The target is a DUF2240 family protein from Halobacteria. Its binding site combines several helices with neighbouring loops.

Target sequence: MDRTLDELAGVVDLFGALTRDELADALHELAFKRGEDVDADAVDAAIERAIDRYALVAVPREDTDLIVPGPAAFPTVPDGGPDLPHILDVERRDVPRDELADALRARFAADLADDPDDERRDFLLDVTYDAETWADIDAAGLRERLADRREG

Starting design, an 80-residue helical minibinder: SEIVLAAAEFIRRNATIQETKEIIDFLEEEAQELIDLVDEIKAEGDSPENKRIVFELKRAIRALMALARRTVWVLIEKEQ

The two are predicted to dock like this:
């Protein structure tokens, strides 16, 4: 199960970043190579789950977001993945580390603003440690906010 | 990082196509061994020492995977 998230991140990592449509196309190509018929809604749900679990992070752009591997994944290139650059008309991208940090900070801020429950807070707290290996951020203040519980 | 870029350049200049394929496999195998080690250390508990070791291992894993990704693109270039 977690391996599925790592493989989604691995596909994105191979190119550095992908748009959502490019990632969907890549997943359909891999399914085709495996003789599988994958529903478009299932692909969308897998991408949304990976974003929710911080295995992928969306980085804002003018026209469309770029998806990058997130702090909670160890990107693993799946079988057939190295063939994708020959099949897809997508060039490698390098997203600057400061943009990665800004996107992750914005994502944490949005999740905190949603007033997460204790289970979500514990999950986010774990992710802050991964975030410090993933990008140049100091998450100590964020961890304090996540640990701060209010009794109504 | 500069180390990952330098290593990829060294591979581009010095490795055959077959050696480049073997390097990719090696990097992925090494990364997986470190991922397994992280899981083992976390199962021991979250002591400050274990947290520091896990932090450094994750940095190494990310560097190995970054090099593996760039080496795939080196292979693509060599096969053209």
């Amino acid at each position: 199960m977690d391996r599925t998230l790592d493989e989604l991140a691995g596909v994105v990592d191979l190119f550095g970043a992908l748009t959502r449509d490019e990632l969907a196309d890549a997943l359909h190509e891999l399914a085709f190579k495996r003789g599988e018929d994958v529903d478009a809604d299932a692909v969308d749900a897998a991408i949304e789950r990976a974003i929710d679990r911080y295995a992928l992070v969306a980085v804002p752009r003018e026209d469309t977001d770029l998806i990058v591997p997130g702090p909670a994944a160890f990107p693993t290139v799946p079988d057939g993945g190295p063939d994708l650059p020959h099949i897809l008309d997508v060039e490698r991208r390098d997203v600057p580390r400061d943009e990665l940090a800004d996107a992750l900070r914005a994502r944490f801020a949005a999740d905190l603003a949603d007033d997460p429950d204790d289970e979500r807070r514990d999950f986010l707290l774990d992710v802050t440690y991964d975030a410090e290996t993933w990008a140049d951020i100091d998450a100590a203040g964020l961890r304090e906010r996540l640990a701060d519980r209010r009794e109504g | 990082s500069e180390i990952v870029l330098a290593a990829a350049e060294f591979i581009r200049r010095n490795a055959t196509i077959q050696e480049t394929k073997e390097i990719i496999d090696f990097l992925e195998e090494e990364a997986q061994e470190l991922i397994d080690l992280v899981d083992e250390i976390k199962a021991e508990g979250d002591s400050p020492e274990n947290k520091r070791i896990v932090f450094e291992l994750k940095r190494a894993i990310r560097a190995l995977m970054a090099l593996a990704r760039r080496t795939v693109w080196v292979l693509i270039e060599k096969e053209q």

The site includes target residues D6, D13, L14, P85, D130 and T133 in helices, and F74, P75 and R92 in loops. The binder meets it mainly through helix 3, with helix 2 alongside. All structures and binding changes described here come from computational modelling of the interface, and none is measured. Each trial mutates the working design, the best so far, and is compared with it.

## Trial 1: R62→T and W73→Y

With R62→T and W73→Y on the binder, predicted affinity decreases. In the starting design, binder R62 hydrogen-bonds to target T133 and the P71 backbone, while binder W73 hydrogen-bonds to the target L14 backbone and rests against F15, P85 and R92. The variant cannot be placed reliably on the target, so its contacts are unknown and neither mutation can be singled out. Both are dropped.

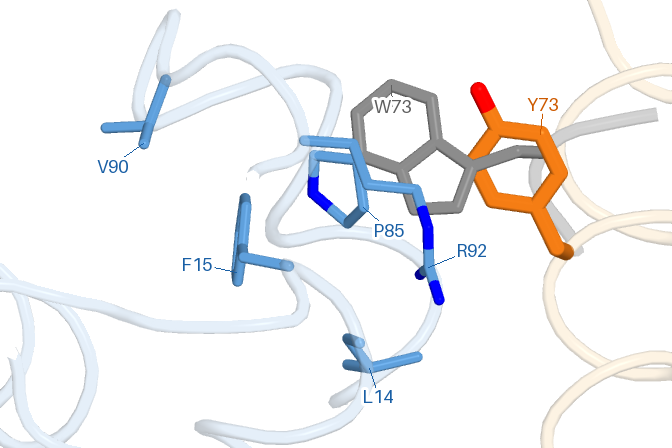
W73→Y near target L14, F15, P85 and R92, with the old side chain gray, the new one orange and target residues blue. The close-ups each come from a single predicted structure, whose polar contacts are dashed; the discussion ignores those that don't recur across predictions.

## Trial 2: E79→L

E79→L in the binder leaves predicted binding as it is. The glutamate, at the end of helix 3, only grazes target H86, and leucine finds no lasting contact. The position appears peripheral, and E79 stays.

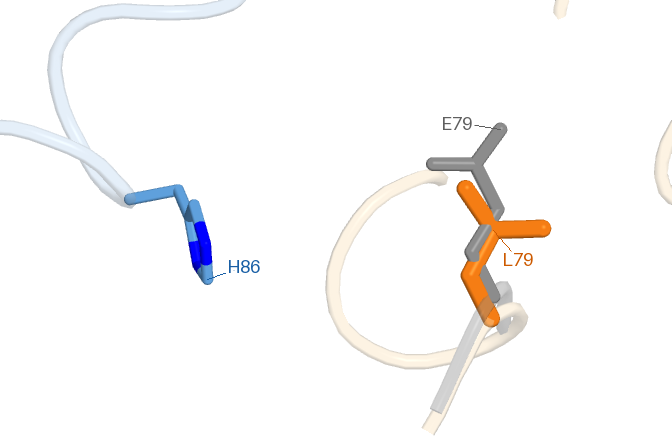
E79→L beside target H86.

## Trial 3: K51→R and R70→E

The K51→R, R70→E variant shows far better predicted binding and becomes the working design. Binder R70 forms a salt bridge with target D94 but sits close to the positive target R92. Glutamate replaces that likely repulsion with a salt bridge to R92. At the other end of helix 3, binder R51 settles against target Y129, which lysine hardly reaches.

On helix 2, binder E28 and Q32 also gain hydrogen bonds, to the target V77 backbone and target R3 respectively. The charge reversal is a plausible source of the gain, although this trial does not separate the two mutations.

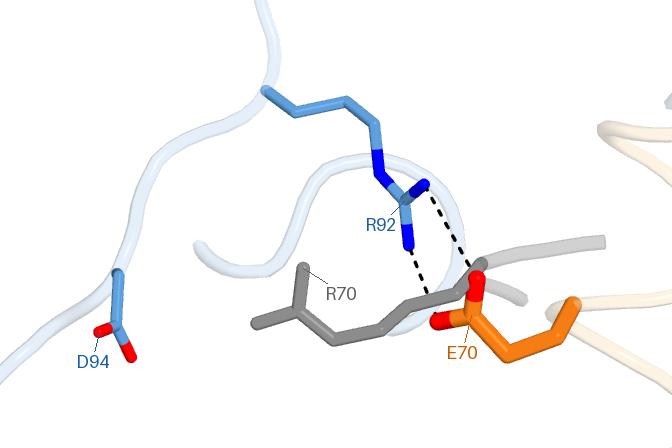
R70→E with target R92 and D94.

## Trial 4: R69→V

With R69→V, computed affinity falls relative to the working design. Valine on helix 3 still touches target D13 and L14 but cannot form arginine's salt bridge to D13, and binder R62 loses contact with target F74. Either the lost charge or the shorter reach could be responsible. R69 is retained.

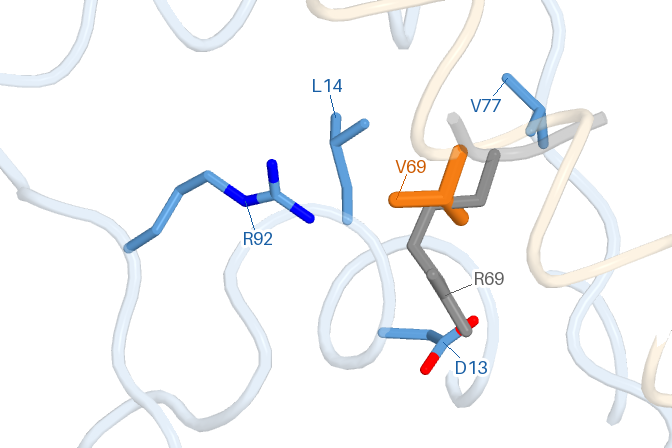
R69→V among target D13, L14, V77 and R92.

## Trial 5: F55→L

F55→L, on helix 3, makes little difference to modelled binding. Phenylalanine lies against target E132 and T133, whereas leucine leans on target Y129. One packing contact seems to substitute for another, and the working design keeps F55.

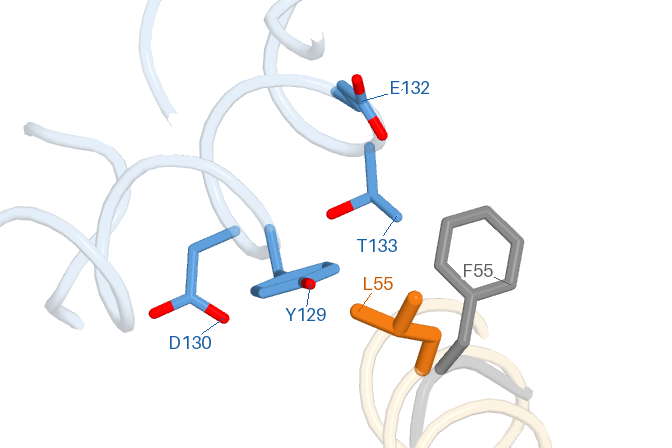
F55→L near target Y129, D130, E132 and T133.

## Trial 6: K58→Y and R69→K

The K58→Y, R69→K variant shows essentially unchanged predicted binding. On helix 3, tyrosine 58 keeps the contact with target F74, trades the salt bridge to D130 for a hydrogen bond, and lies against D130 and T133. Lysine 69 preserves the salt bridge to target D13 and adds a hydrogen bond to its backbone. Binder E28 and Q32 lose their hydrogen bonds to the target. Gains and losses may cancel, and neither mutation is kept.

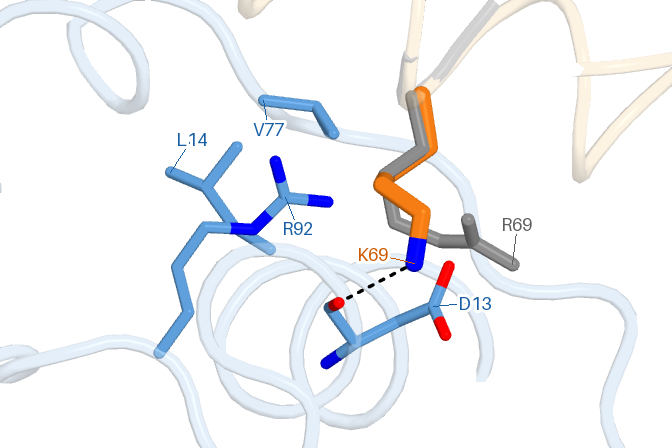
R69→K with target D13, L14, V77 and R92.

## Trial 7: Q32→E

With Q32→E, predicted affinity roughly matches that of the working design. The glutamine on helix 2 hydrogen-bonds to target R3. Glutamate could in principle pair with that arginine, yet it holds no stable contact. The original bond probably contributes little, and the mutation is not adopted.

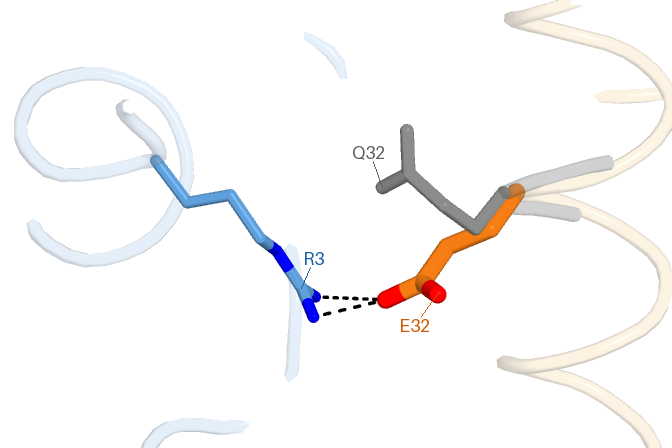
Q32→E beside target R3.

## Trial 8: E28→I and K58→D

Together, E28→I and K58→D greatly weaken predicted binding and are discarded. Aspartate 58 still touches target F74, but puts a negative charge beside target D130, where lysine forms a salt bridge. Isoleucine 28 stays against target V77 without the backbone hydrogen bond. Among other shifts, binder R62 loses its hydrogen bond to target T133. Trial 6 tolerates losing both the E28 bond and the K58 salt bridge, so repulsion from D130 is the likelier cause, though it is not isolated.

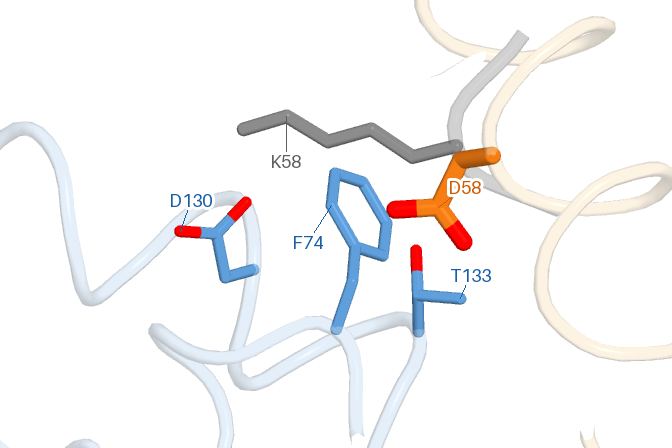
K58→D with target F74, D130 and T133.

## Trial 9: I76→R

The I76→R variant shows about the same computed binding. Near the end of helix 3, isoleucine rests on target P82 and P85, while arginine contacts P85 and H86 and hydrogen-bonds to the P85 backbone. The exchange brings no clear advantage, so I76 remains.

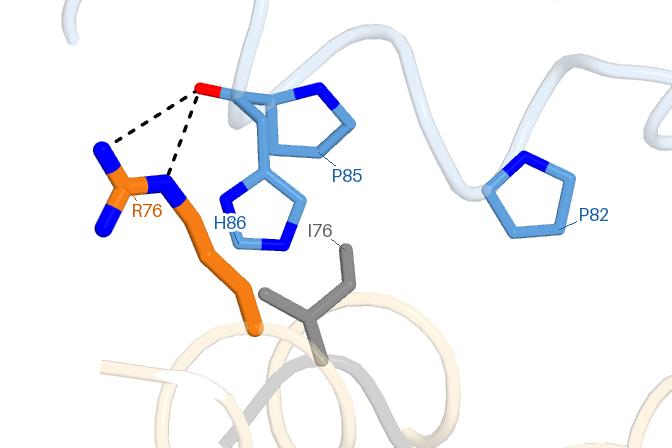
I76→R near target P82, P85 and H86.

## Trial 10: I61→V and R69→A

With I61→V and R69→A, predicted affinity drops sharply. Valine 61, midway along helix 3, still reaches target F74. Alanine 69 loses the salt bridge to target D13 and scarcely meets D13 or L14, and binder R62 again leaves target F74. The loss at position 69 echoes trial 4, but the smaller side chain at 61 may also contribute. Neither is carried forward.

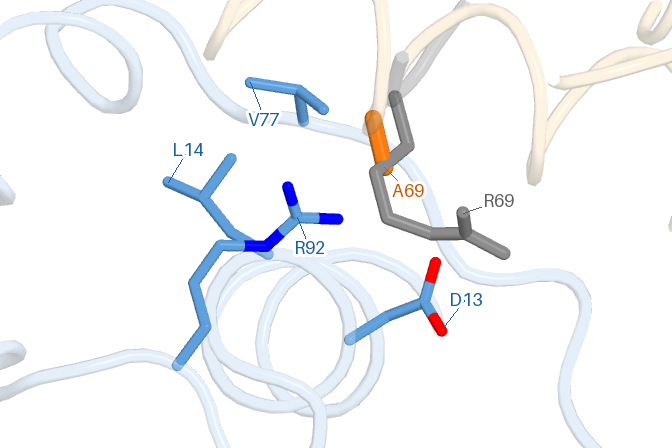
R69→A among target D13, L14, V77 and R92.

## Trial 11: F55→Y and I61→L

F55→Y and I61→L leave modelled binding much as it is. Tyrosine occupies phenylalanine's place against target E132 and T133, and leucine maintains the contact with target F74. Both conserve the approximate size and character of the side chain, which probably explains the tolerance. The working design is unchanged.

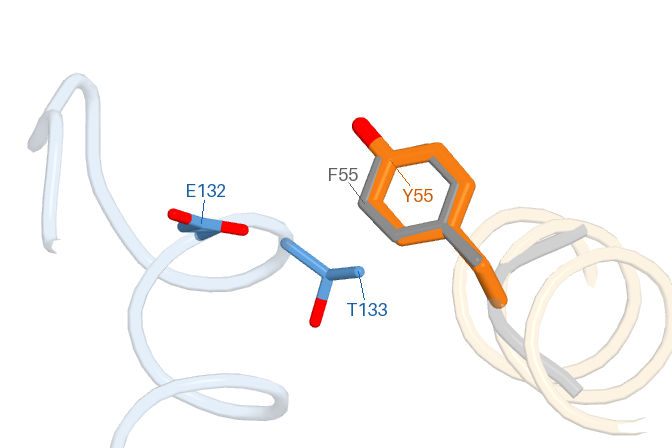
F55→Y beside target E132 and T133.

## Trial 12: F55→Y and R69→I

The F55→Y, R69→I variant shows similar predicted binding and is not kept. Tyrosine again contacts target E132 and T133. Isoleucine 69 lies against target D13 and L14 with no salt bridge, so charge at this position appears dispensable. Variants with lysine or isoleucine hold level while those with valine or alanine fall, suggesting that sufficient bulk matters more, although only valine is tested alone.

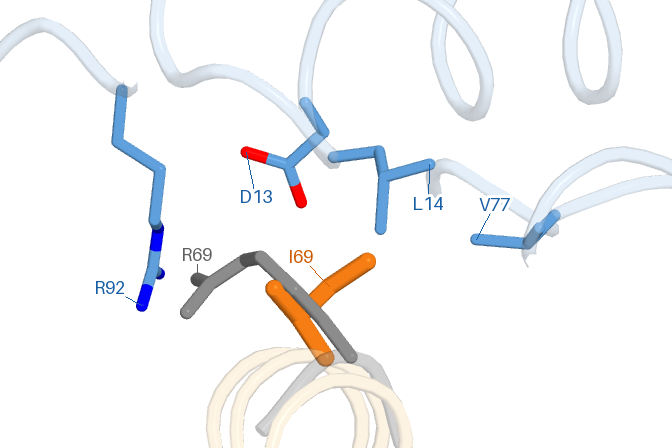
R69→I with target D13, L14, V77 and R92.

## Trial 13: I35→K

With I35→K, predicted affinity increases, and the variant becomes the working design. Isoleucine on helix 2 contacts target F74. Lysine keeps that contact, as its long hydrocarbon stem allows, and adds a salt bridge to target D6. The new charge pair apparently outweighs the loss of the hydrogen bonds made by binder E28 and Q32.

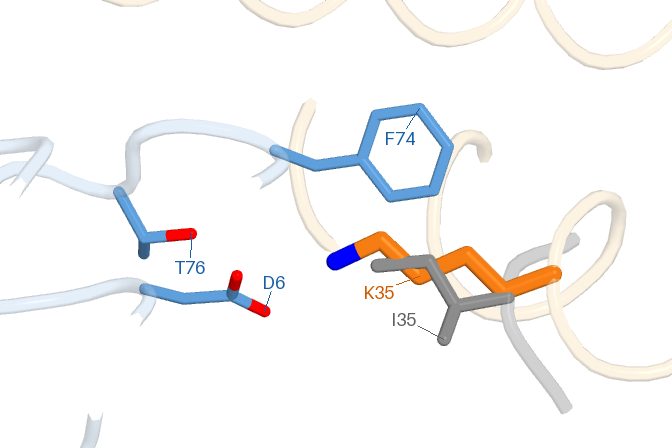
I35→K near target D6, F74 and T76.

## Trial 14: E70→N

E70→N in the binder strongly weakens computed binding. Neutral asparagine hydrogen-bonds to target R92 in place of glutamate's salt bridge, and regained contacts between binder E28 and target V77 do not compensate. This single mutation points to the value of a negative charge opposite R92 and supports the interpretation of trial 3. E70 stays.

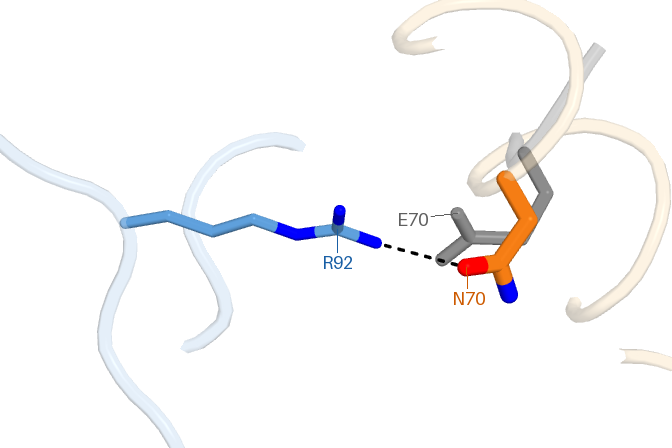
E70→N beside target R92.

## Trial 15: R59→L and M65→L

The R59→L, M65→L variant shows better predicted binding, and both helix 3 mutations enter the working design. Leucine 59 touches target T133, as arginine does. Position 65 moves from target T76 to F74, an aromatic partner well suited to leucine. Fuller hydrophobic packing around F74 may explain the gain, but the contribution of each mutation is unresolved.

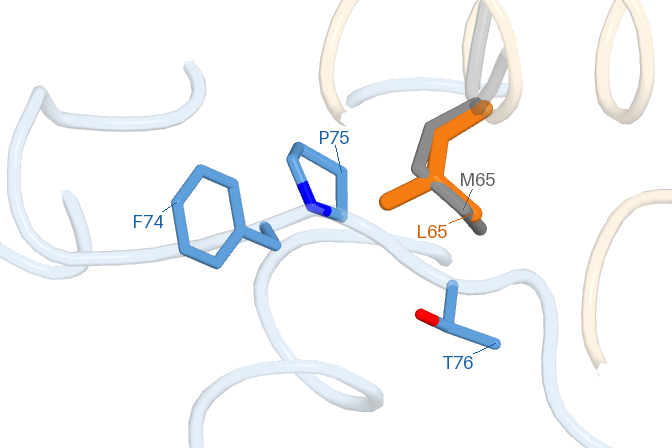
M65→L with target F74, P75 and T76.

## Trial 16: F55→Q and I76→A

With F55→Q and I76→A, modelled affinity is about level with the working design. Glutamine 55 exchanges target E132 and T133 for Y129, and alanine 76 keeps target P85 but loses P82. Binder K58 and R62 also part from target T133, while binder E28 regains target V77. Both mutated positions again seem permissive, and neither change is retained.

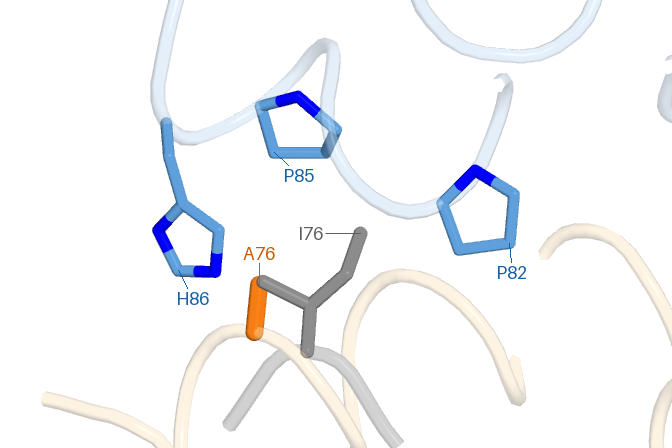
I76→A near target P82, P85 and H86.

## Trial 17: R51→G and L65→V

R51→G and L65→V have little effect on predicted binding and are not adopted. Glycine gives up the contact with target Y129, which suggests that binder R51 adds little. Valine 65 sits against target P75 instead of F74, so a compact hydrophobic residue may be able to use either part of this loop.

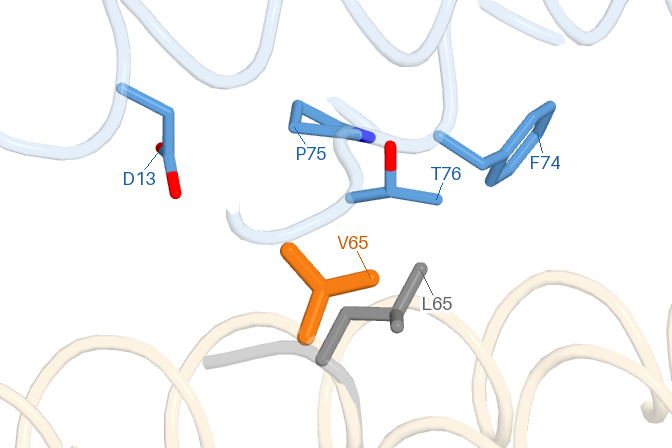
L65→V among target D13, F74, P75 and T76.

## Trial 18: I61→A and L65→W

The I61→A, L65→W variant shows far poorer predicted binding and is discarded. Alanine 61 no longer reaches target F74, tryptophan 65 contacts target P75 instead of F74, and binder R62 also loses F74. Uncovering this ring is a likely cause. Because trial 17 tolerates a shift to P75, the shortening at 61 or the bulk of tryptophan may matter more than the shift itself.

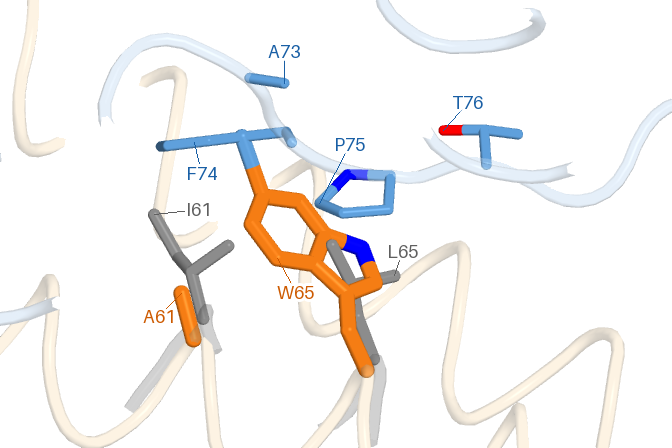
L65→W and I61→A with target A73, F74, P75 and T76.

## The final design

The best design overall is that of trial 15. It carries I35→K, K51→R, R59→L, M65→L and R70→E, and is predicted to bind far better than the start, with a confidently modelled interface.

Final sequence: SEIVLAAAEFIRRNATIQETKEIIDFLEEEAQELKDLVDEIKAEGDSPENRRIVFELKLAIRALLALARETVWVLIEKEQ

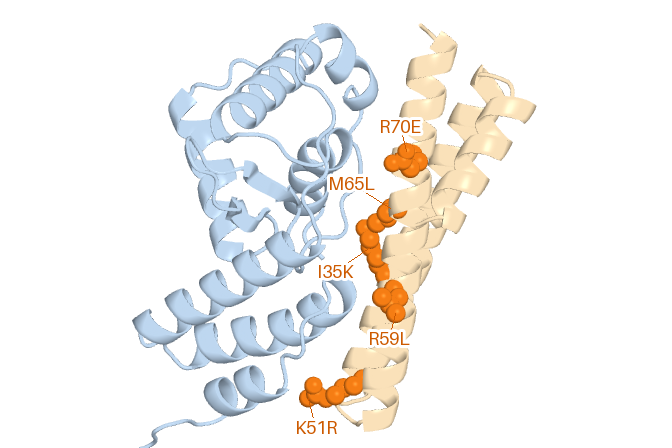
The final complex, with the target pale blue, the binder pale orange and side chains that differ from the start as orange spheres.

## What the target wants from a binder

The predictions favor complementary charges around a hydrophobic contact with target F74. The clearest preferences are glutamate at binder position 70, facing target R92, and lysine at 35, reaching target D6. Binder position 58 suits lysine or a hydrogen-bond donor such as tyrosine opposite target D130. Position 69 favors a sizeable side chain, such as arginine, lysine or isoleucine, over target D13 and L14.

Around target F74, paired mutations favor isoleucine or leucine at binder position 61 and leucine or valine at 65, with leucine at 59 against target T133. Binder R62 and W73 combine packing with hydrogen bonds to the target backbone and appear worth preserving, although they are only tested together. Binder positions 32, 51, 55, 76 and 79 tolerate the substitutions tried.

The predictions disfavor like charges beside target R92 or D130, a neutral replacement for binder E70, small residues at 69, and alanine at 61 combined with a bulky residue at 65.